# Designing a minibinder against SUMO

A phenylalanine on a strand beside a helix marks this site on the small ubiquitin-related modifier (SUMO) from Lophotrochozoa.

Target sequence: MTDKETKDVKPNTDHVNLRVSNQDGSSVTFKIKKHASLKKLMNAYCAREGIDMNAVKFRFDGVPLNPEDTAADLNMEDDDTIDVFQNQTGGGLVEAC

Starting binder sequence: SEFLRRRTIRFNGKNYIVEGYREGDSVYYALYDDDDDDDDDDGPYITIPDIDSEDEAVRIFYAVLAAQ

Computed backbone of the complex, before any changes:
């Protein structure tokens, strides 16, 4: 039989597309190198959205993201979702008198 | 995708390349660092979708680079 070879499968494993979703249901997809620290993605998201990084938390699979981790460290794949949550106690003093 | 423009920016004594591309009706920008330790490495360090203004993209990239 001729079909032992599966060489036409070429995974593009140098980058990953990660969806960042907030509680309002909005999402933005970033493409990032798998070896880049996730703090770059977190800062890109916050700068794009105009929010303070200290005002939010990021989670993947329900586990808090460490900014020093990479997509490769966490074995993230295309279309994986990072969840963003507003801080309840940290972040800022938003209550006016 | 269609190449639109390229710009070099400098941050903390190091050069980075910002390239804009059109994908259909939208524009995205990619940040490349000027480090060439891998020739056959993947493309951009990070891309940001749906940015029509080069100045906006550069502002966001400076914020990314300034992040600790």
């Amino acid at each position: 039989m001729t079909d032992k070879e599966t060489k036409d499968v070429k995974p593009n494993t140098d980058h990953v597309n990660l969806r960042v979703s907030n509680q309002d249901g909005s999402s933005v997809t970033f493409k990032i190198k798998k070896h880049a620290s996730l703090k770059k993605l977190m800062n890109a998201y916050c700068a794009r959205e105009g929010i303070d990084m200290n005002a939010v938390k990021f989670r993947f699979d329900g586990v808090p993201l460490n900014p020093e981790d990479t997509a490769a460290d966490l074995n993230m794949e295309d279309d994986d979702t990072i969840d963003v949550f507003q801080n309840q106690t940290g972040g800022g003093l938003v209550e006016a008198c | 995708s269609e190449f639109l423009r390229r710009r070099t920016i400098r941050f903390n004594g190091k050069n980075y390349i910002v390239e804009g591309y059109r994908e259909g009706d939208s524009v995205y920008y990619a940040l490349y660092d000027d480090d060439d330790d891998d020739d056959d490495d993947d493309g951009p360090y990070i891309t940001i979708p749906d940015i029509d203004s080069e100045d906006e993209a550069v502002r966001i990239f400076y914020a990314v680079l300034a992040a600790q």

That phenylalanine is target F30. The 68-residue binder lays its fourth strand along target V28 to K33, and its helix against target K40 to R48. All structures here are computer models, and their binding effects are predicted, not measured. Mutations always belong to the binder and are made in the parent, the best design so far.

## Variant 1

Problem: Would you expect the loop mutations D41N, D42I and G43A to destabilise the complex?

Solution: Yes, it is predicted to be less stable. D41 forms a salt bridge with target K33, whereas neutral N41 rests against target K10. A43 meets target H15, and I42 finds no partner. Losing the charge pair is a plausible cause.

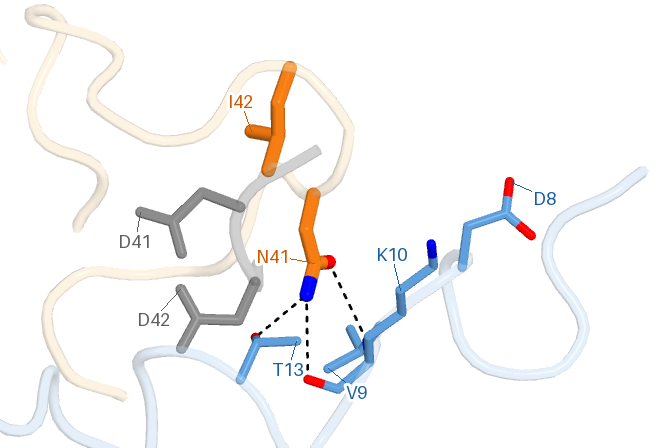
D41N and D42I near target D8, V9, K10 and T13, with the parent overlaid on the new pose (old side chains gray, new orange, target blue). The close-ups each come from a single predicted structure, whose polar contacts are dashed; the discussion ignores those that don't recur across predictions.

## Variant 2

Problem: True or false: relative to the parent, P44M would favor binding.

Solution: True, according to the prediction. In the loop before strand 4, P44's backbone hydrogen bond to target H15 gives way to methionine lying against target K40. Q68 loses its backbone bond to target K39. A flexible nonpolar chain may suit lysine's hydrocarbon stem. This variant becomes the parent.

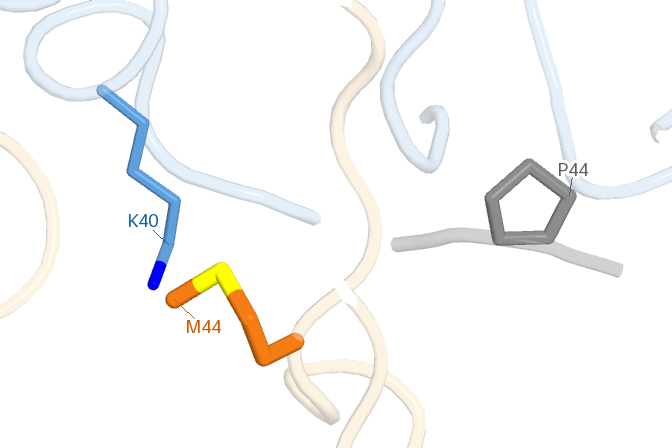
P44M beside target K40, with the parent overlaid on the new pose.

## Variant 3

Problem: Do Y21L, E56Q and R59Q improve or worsen binding?

Solution: They worsen predicted binding. Position 21 in strand 2 and position 56 in the helix have no lasting target contact before or after. Nearby R59 loses only a glancing touch on target A47, while P49 leaves target F30. The effect may be indirect.

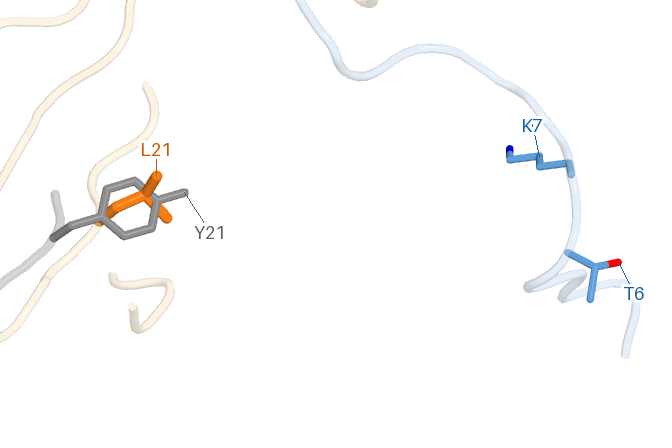
Y21L with target T6 and K7.

## Variant 4

Problem: Decide whether M44Y, D50W and Q68Y compromise binding.

Solution: Yes, predicted binding is severely compromised. All sit in loops and find partners: Y44 leaves target K40 to hydrogen-bond with target H15 and K31, W50 leans on target R48, and Y68 on target K40. However, the binder moves, T47 loses side-chain contact with target K31, and I51 leaves target R48. The bulky rings may gain their contacts at the expense of the overall fit.

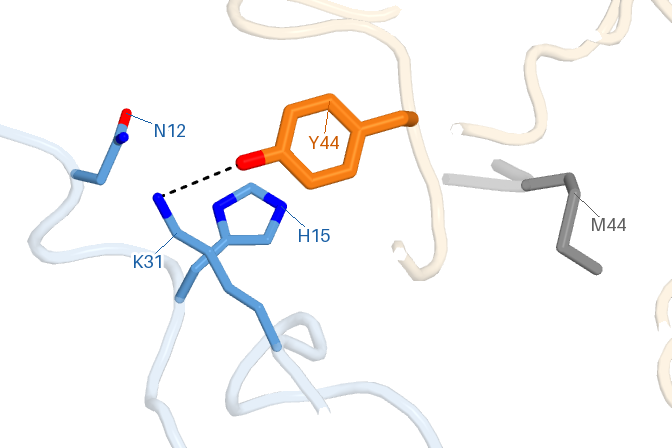
M44Y with target N12, H15 and K31, with the parent overlaid on the new pose.

## Variant 5

Problem: Say whether D40E, P49N and I60L hurt or help binding.

Solution: They hurt predicted binding badly. In strand 4, P49 lies across target V28, T29 and F30; of these, polar N49 keeps only T29. In the helix, L60 retains target A47 and R48 but loses A44, and V64 leaves target K40. Loop position 40 makes no contact. Although I46 gains target F30, poorer nonpolar coverage probably dominates.

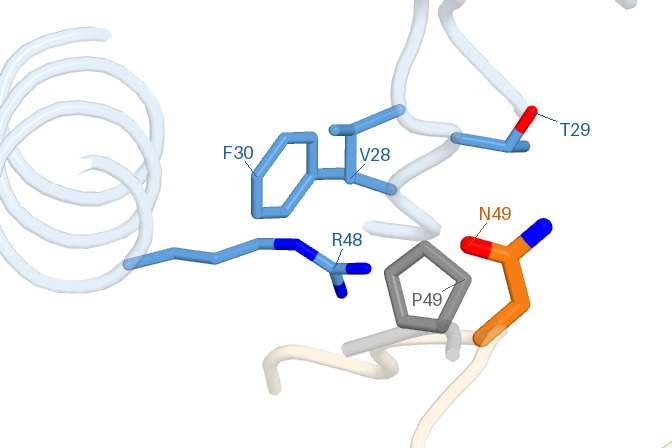
P49N with target V28, T29, F30 and R48.

## Variant 6

Problem: Do M44K, P49A and R59I make the binder stick better?

Solution: No, binding is predicted to be worse. K44 gives up target K40 and only grazes target H15 and K33, perhaps repelled by this lysine-rich surface. A49 leaves target V28 and F30 but gains a backbone hydrogen bond with target T29, since alanine has the amide hydrogen that proline lacks. I59 touches nothing, and I51 leaves target R48. No single mutation can be blamed.

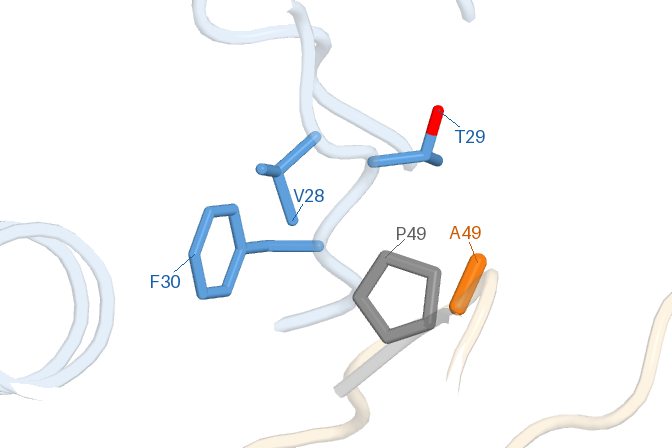
P49A with target V28, T29 and F30.

## Variant 7

Problem: Would you expect R6M, Y28F and T47D to destabilise the complex?

Solution: Yes, the predicted destabilisation is large. Positions 6 and 28, in strands 1 and 3, stay off the target. In strand 4, T47 bonds to the backbone of target K31 through both backbone and side chain; D47 still touches K31 but loses those bonds. Aspartate favors strands less than threonine does, which may outweigh its attraction to lysine.

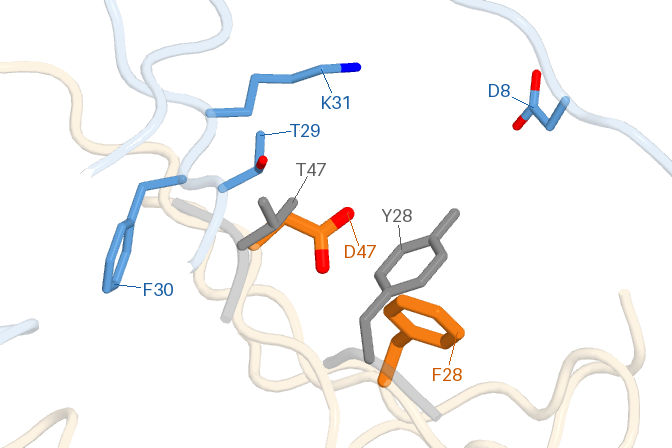
T47D and Y28F with target D8, T29, F30 and K31.

## Variant 8

Problem: True or false: Y28H, T47F, P49Q and I51E would favor binding.

Solution: False; they are predicted to disfavor it strongly. F47 pairs its backbone with target T29 instead of K31, suggesting that the strand slips. Q49 loses target V28, T29 and F30, loop residue E51 loses target R48, and H28 makes no contact. In the displaced binder, I46 also leaves target I32.

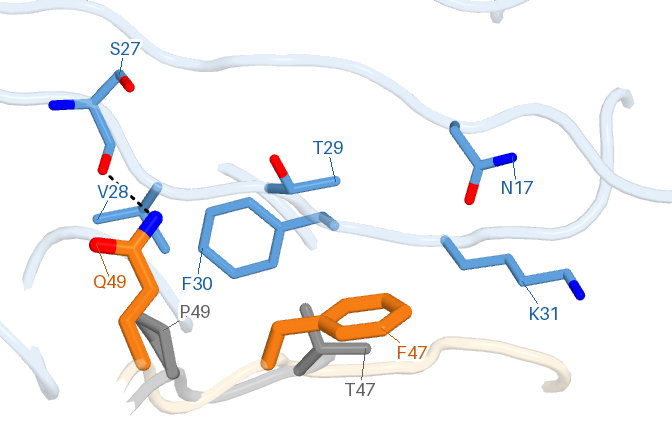
T47F and P49Q along target S27 to K31, with the parent overlaid on the new pose.

## Variant 9

Problem: Do R6K, Y32D and I46Y improve or worsen binding?

Solution: They greatly worsen predicted binding. In strand 4, I46 rests on target I32, whereas Y46 meets target A44. The binder moves, and T47 loses its backbone pairing with target K31. Tyrosine may be too large for the groove between the target's strand and helix. K6 makes no contact, and Y32D in strand 3 removes a faint one with target K7.

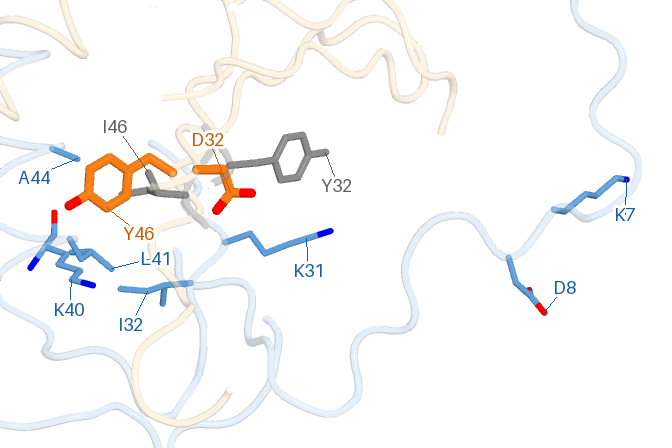
I46Y and Y32D with target K7, K31, I32, K40 and A44.

## Variant 10

Problem: Decide whether S26R, P49A and I51V compromise binding.

Solution: They do not; predicted binding strengthens. From strand 3, R26 reaches target T29 with a hydrogen bond that serine did not make. A49 trades proline's broad contact for backbone pairing with T29, while V51 only skims target R48. As the binder resettles, M44 gains target I32, I46 gains target F30, and I48 gains target V28.

P49A also appears in the weaker variant 6, so its value may depend on its companions. All three mutations pass into the new parent.

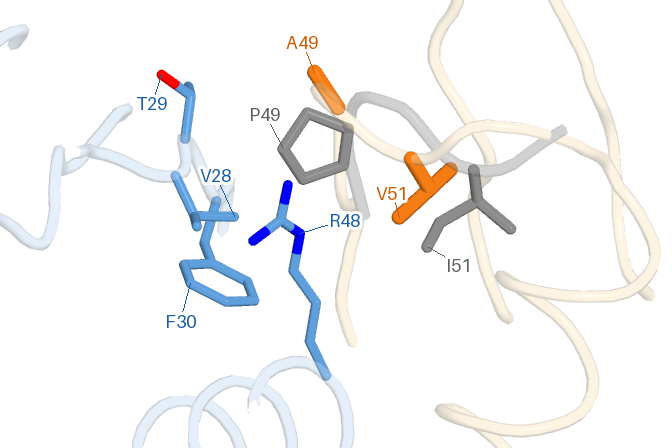
P49A and I51V with target V28, T29, F30 and R48.

## Variant 11

Problem: Say whether E19D, Y28W, D33L and D39A hurt or help binding.

Solution: They help predicted binding. From strand 3, the larger ring of W28 reaches target T29, which tyrosine did not. Positions 19 and 33, in strands, and 39, in a loop, remain out of contact. Tryptophan is the likeliest contributor, though it is not tested alone. The whole set carries forward.

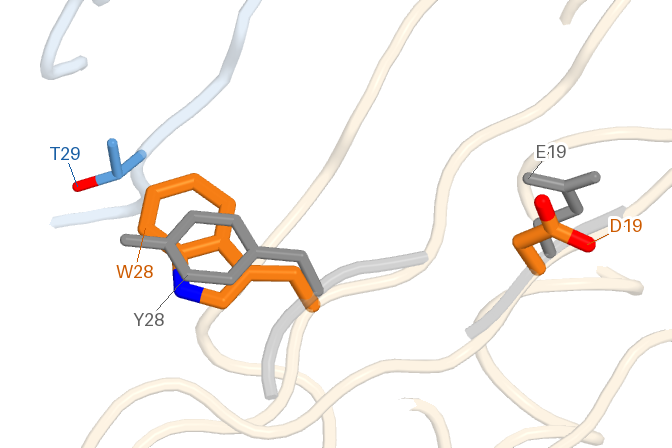
Y28W and E19D with target T29.

## Variant 12

Problem: Do D38K, Y45L and D50G make the binder stick better?

Solution: Yes, predicted binding improves. In strand 4, L45 keeps tyrosine's contact with target K40, and loop residue K38 has no partner. G50 gives up aspartate's contacts with target V28 and T29 but retains the backbone bond to target R48. The contacts do not explain the gain, though glycine might ease the turn out of the strand. This is the new parent.

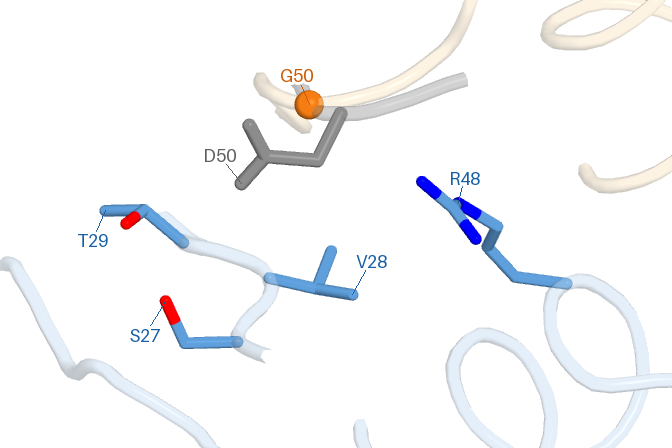
D50G with target S27, V28, T29 and R48.

## Variant 13

Problem: Would you expect W28Y, L45Y, A49I and V51L to destabilise the complex?

Solution: Yes, it is predicted to be far less stable. I49 adds side-chain contact with target T29 and L51 settles on target R48, but Y28 loses T29 and Y45 only brushes target I32 and K40. Also lost are R26's bond to T29, D41's salt bridge with target K33, and I48's contact with target V28. The larger side chains at 49 and 51 may disturb the fit, though the two reversions could also matter.

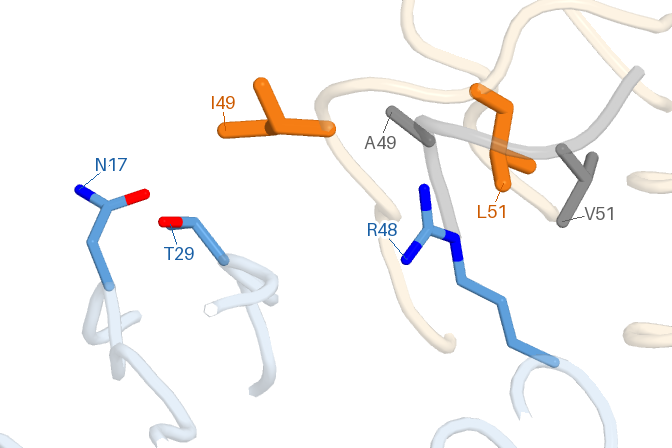
A49I and V51L with target N17, T29 and R48.

## Variant 14

Problem: True or false: R26E, K38D and M44K would favor binding.

Solution: False; the prediction is far worse, with no reliable placement of the binder. In the parent, R26 bonds to target T29, M44 nestles against target H15, K31 and I32, and K38 is free. Reversing the charge at 26 and putting lysine near target K31 could each be costly.

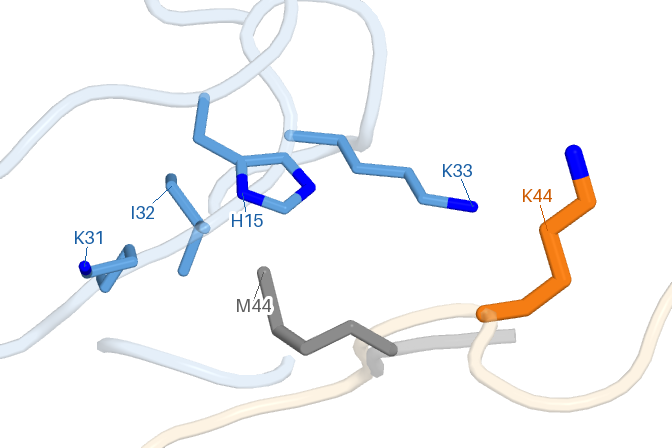
M44K with target H15, K31, I32 and K33, with the variant overlaid on the parent's pose.

## Variant 15

Problem: Does E56K improve or worsen binding?

Solution: Neither; the prediction is about the same. In the parent's helix, E56 forms a salt bridge with target R48, while K56 has no lasting contact. This pair seems to contribute little, perhaps because water competes for the charges. The parent keeps E56.

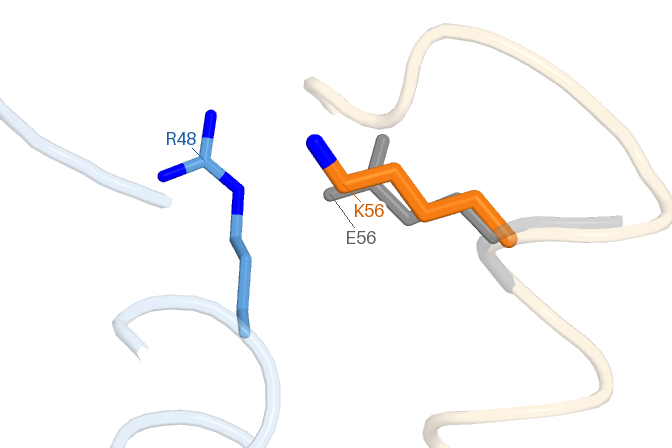
E56K with target R48.

## Variant 16

Problem: Decide whether I46F, A49T, E56G and I60W compromise binding.

Solution: Yes, predicted binding suffers greatly, and no trustworthy pose emerges. In the parent, I46 fits among target F30, I32 and K40, and I60 covers target A44, A47 and R48. Aromatic rings may overfill both places. Glycine could also weaken the binder's helix at 56, and threonine adds bulk where A49 pairs with target T29.

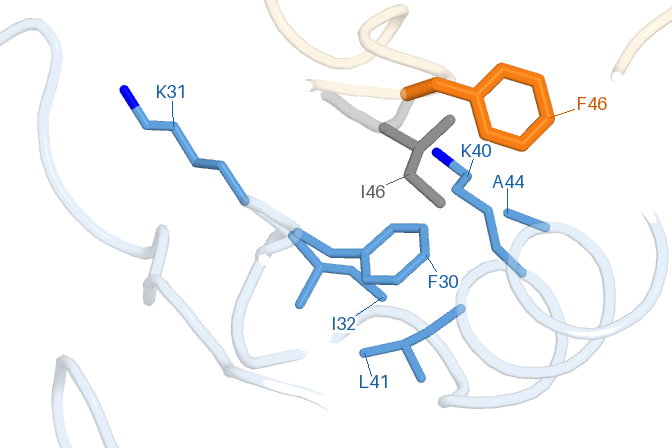
I46F with target F30, I32, K40, L41 and A44.

## Variant 17

Problem: Say whether M44T, T47A, A49S and G50P hurt or help binding.

Solution: They hurt predicted binding severely, leaving the pose uncertain. Threonine lacks M44's reach toward target H15, K31 and I32. Alanine and serine may support less well the strand that pairs 47 with target K31 and 49 with target T29. Proline restricts the backbone where G50 bonds to target R48. Their effects cannot be separated.

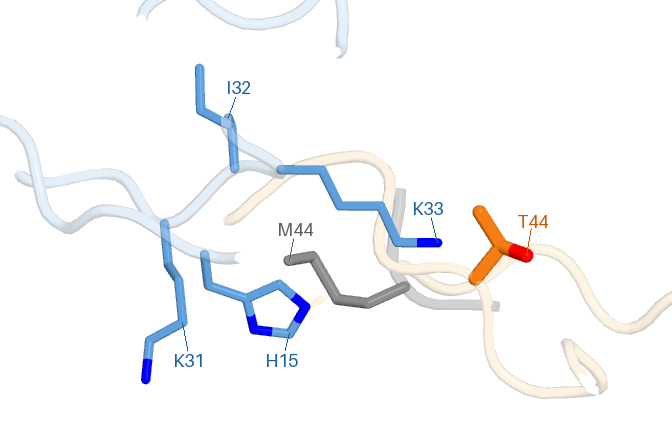
M44T with target H15, K31, I32 and K33, with the variant overlaid on the parent's pose.

## Variant 18

Problem: Do F3I, I48R and I60M make the binder stick better?

Solution: No, predicted binding is much worse, and the model cannot place the binder with confidence. In strand 4, I48 covers target V28 and F30, so arginine would bring charge to a nonpolar patch near target R48. Methionine may fit target A44, A47 and R48 less snugly than I60. F3, in strand 1, has no target contact but could matter to the fold.

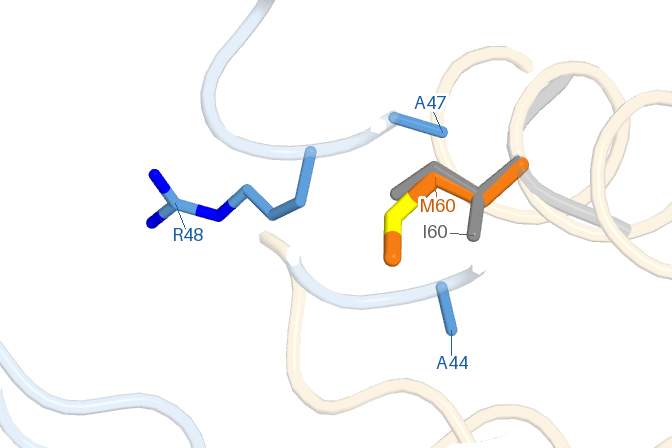
I60M with target A44, A47 and R48.

## What the target wants

The best design is variant 12, which also carries the mutations of variants 2, 10 and 11. Its predicted binding is far better than the starting binder's, and its interface is modelled with confidence.

Final binder sequence: SEFLRRRTIRFNGKNYIVDGYREGDRVWYALYLDDDDKADDDGMLITIAGVDSEDEAVRIFYAVLAAQ

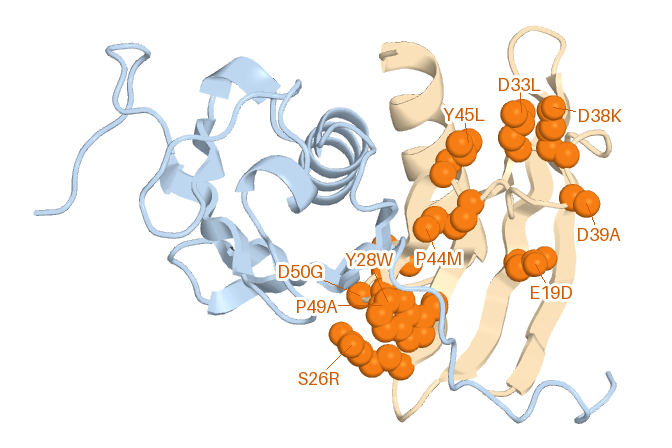
The final complex, with the target pale blue, the binder pale orange and side chains that differ from the start as orange spheres.

The predictions favor a binder strand paired with the target's, with T47 opposite target K31 and a small alanine at 49 opposite target T29. Aliphatic side chains fill the adjoining groove: I46 against target F30 and I32, I48 against target V28 and F30, and I60 and V64 along the target helix.

At the rim, they favor flexible, nonpolar M44, the only gain isolated by a single mutation. R26 and W28 reaching target T29, L45 on target K40, and small residues at 50 and 51 all arrive in favorable combinations. An acidic side chain facing target K33, as at D41, looks worth keeping, whereas E56's salt bridge appears dispensable.

The predictions discourage aromatic rings at 46, 47 and 60, positive charge at 44 or 48, and changes that disrupt the strand pairing, although each warning rests on variants with several mutations.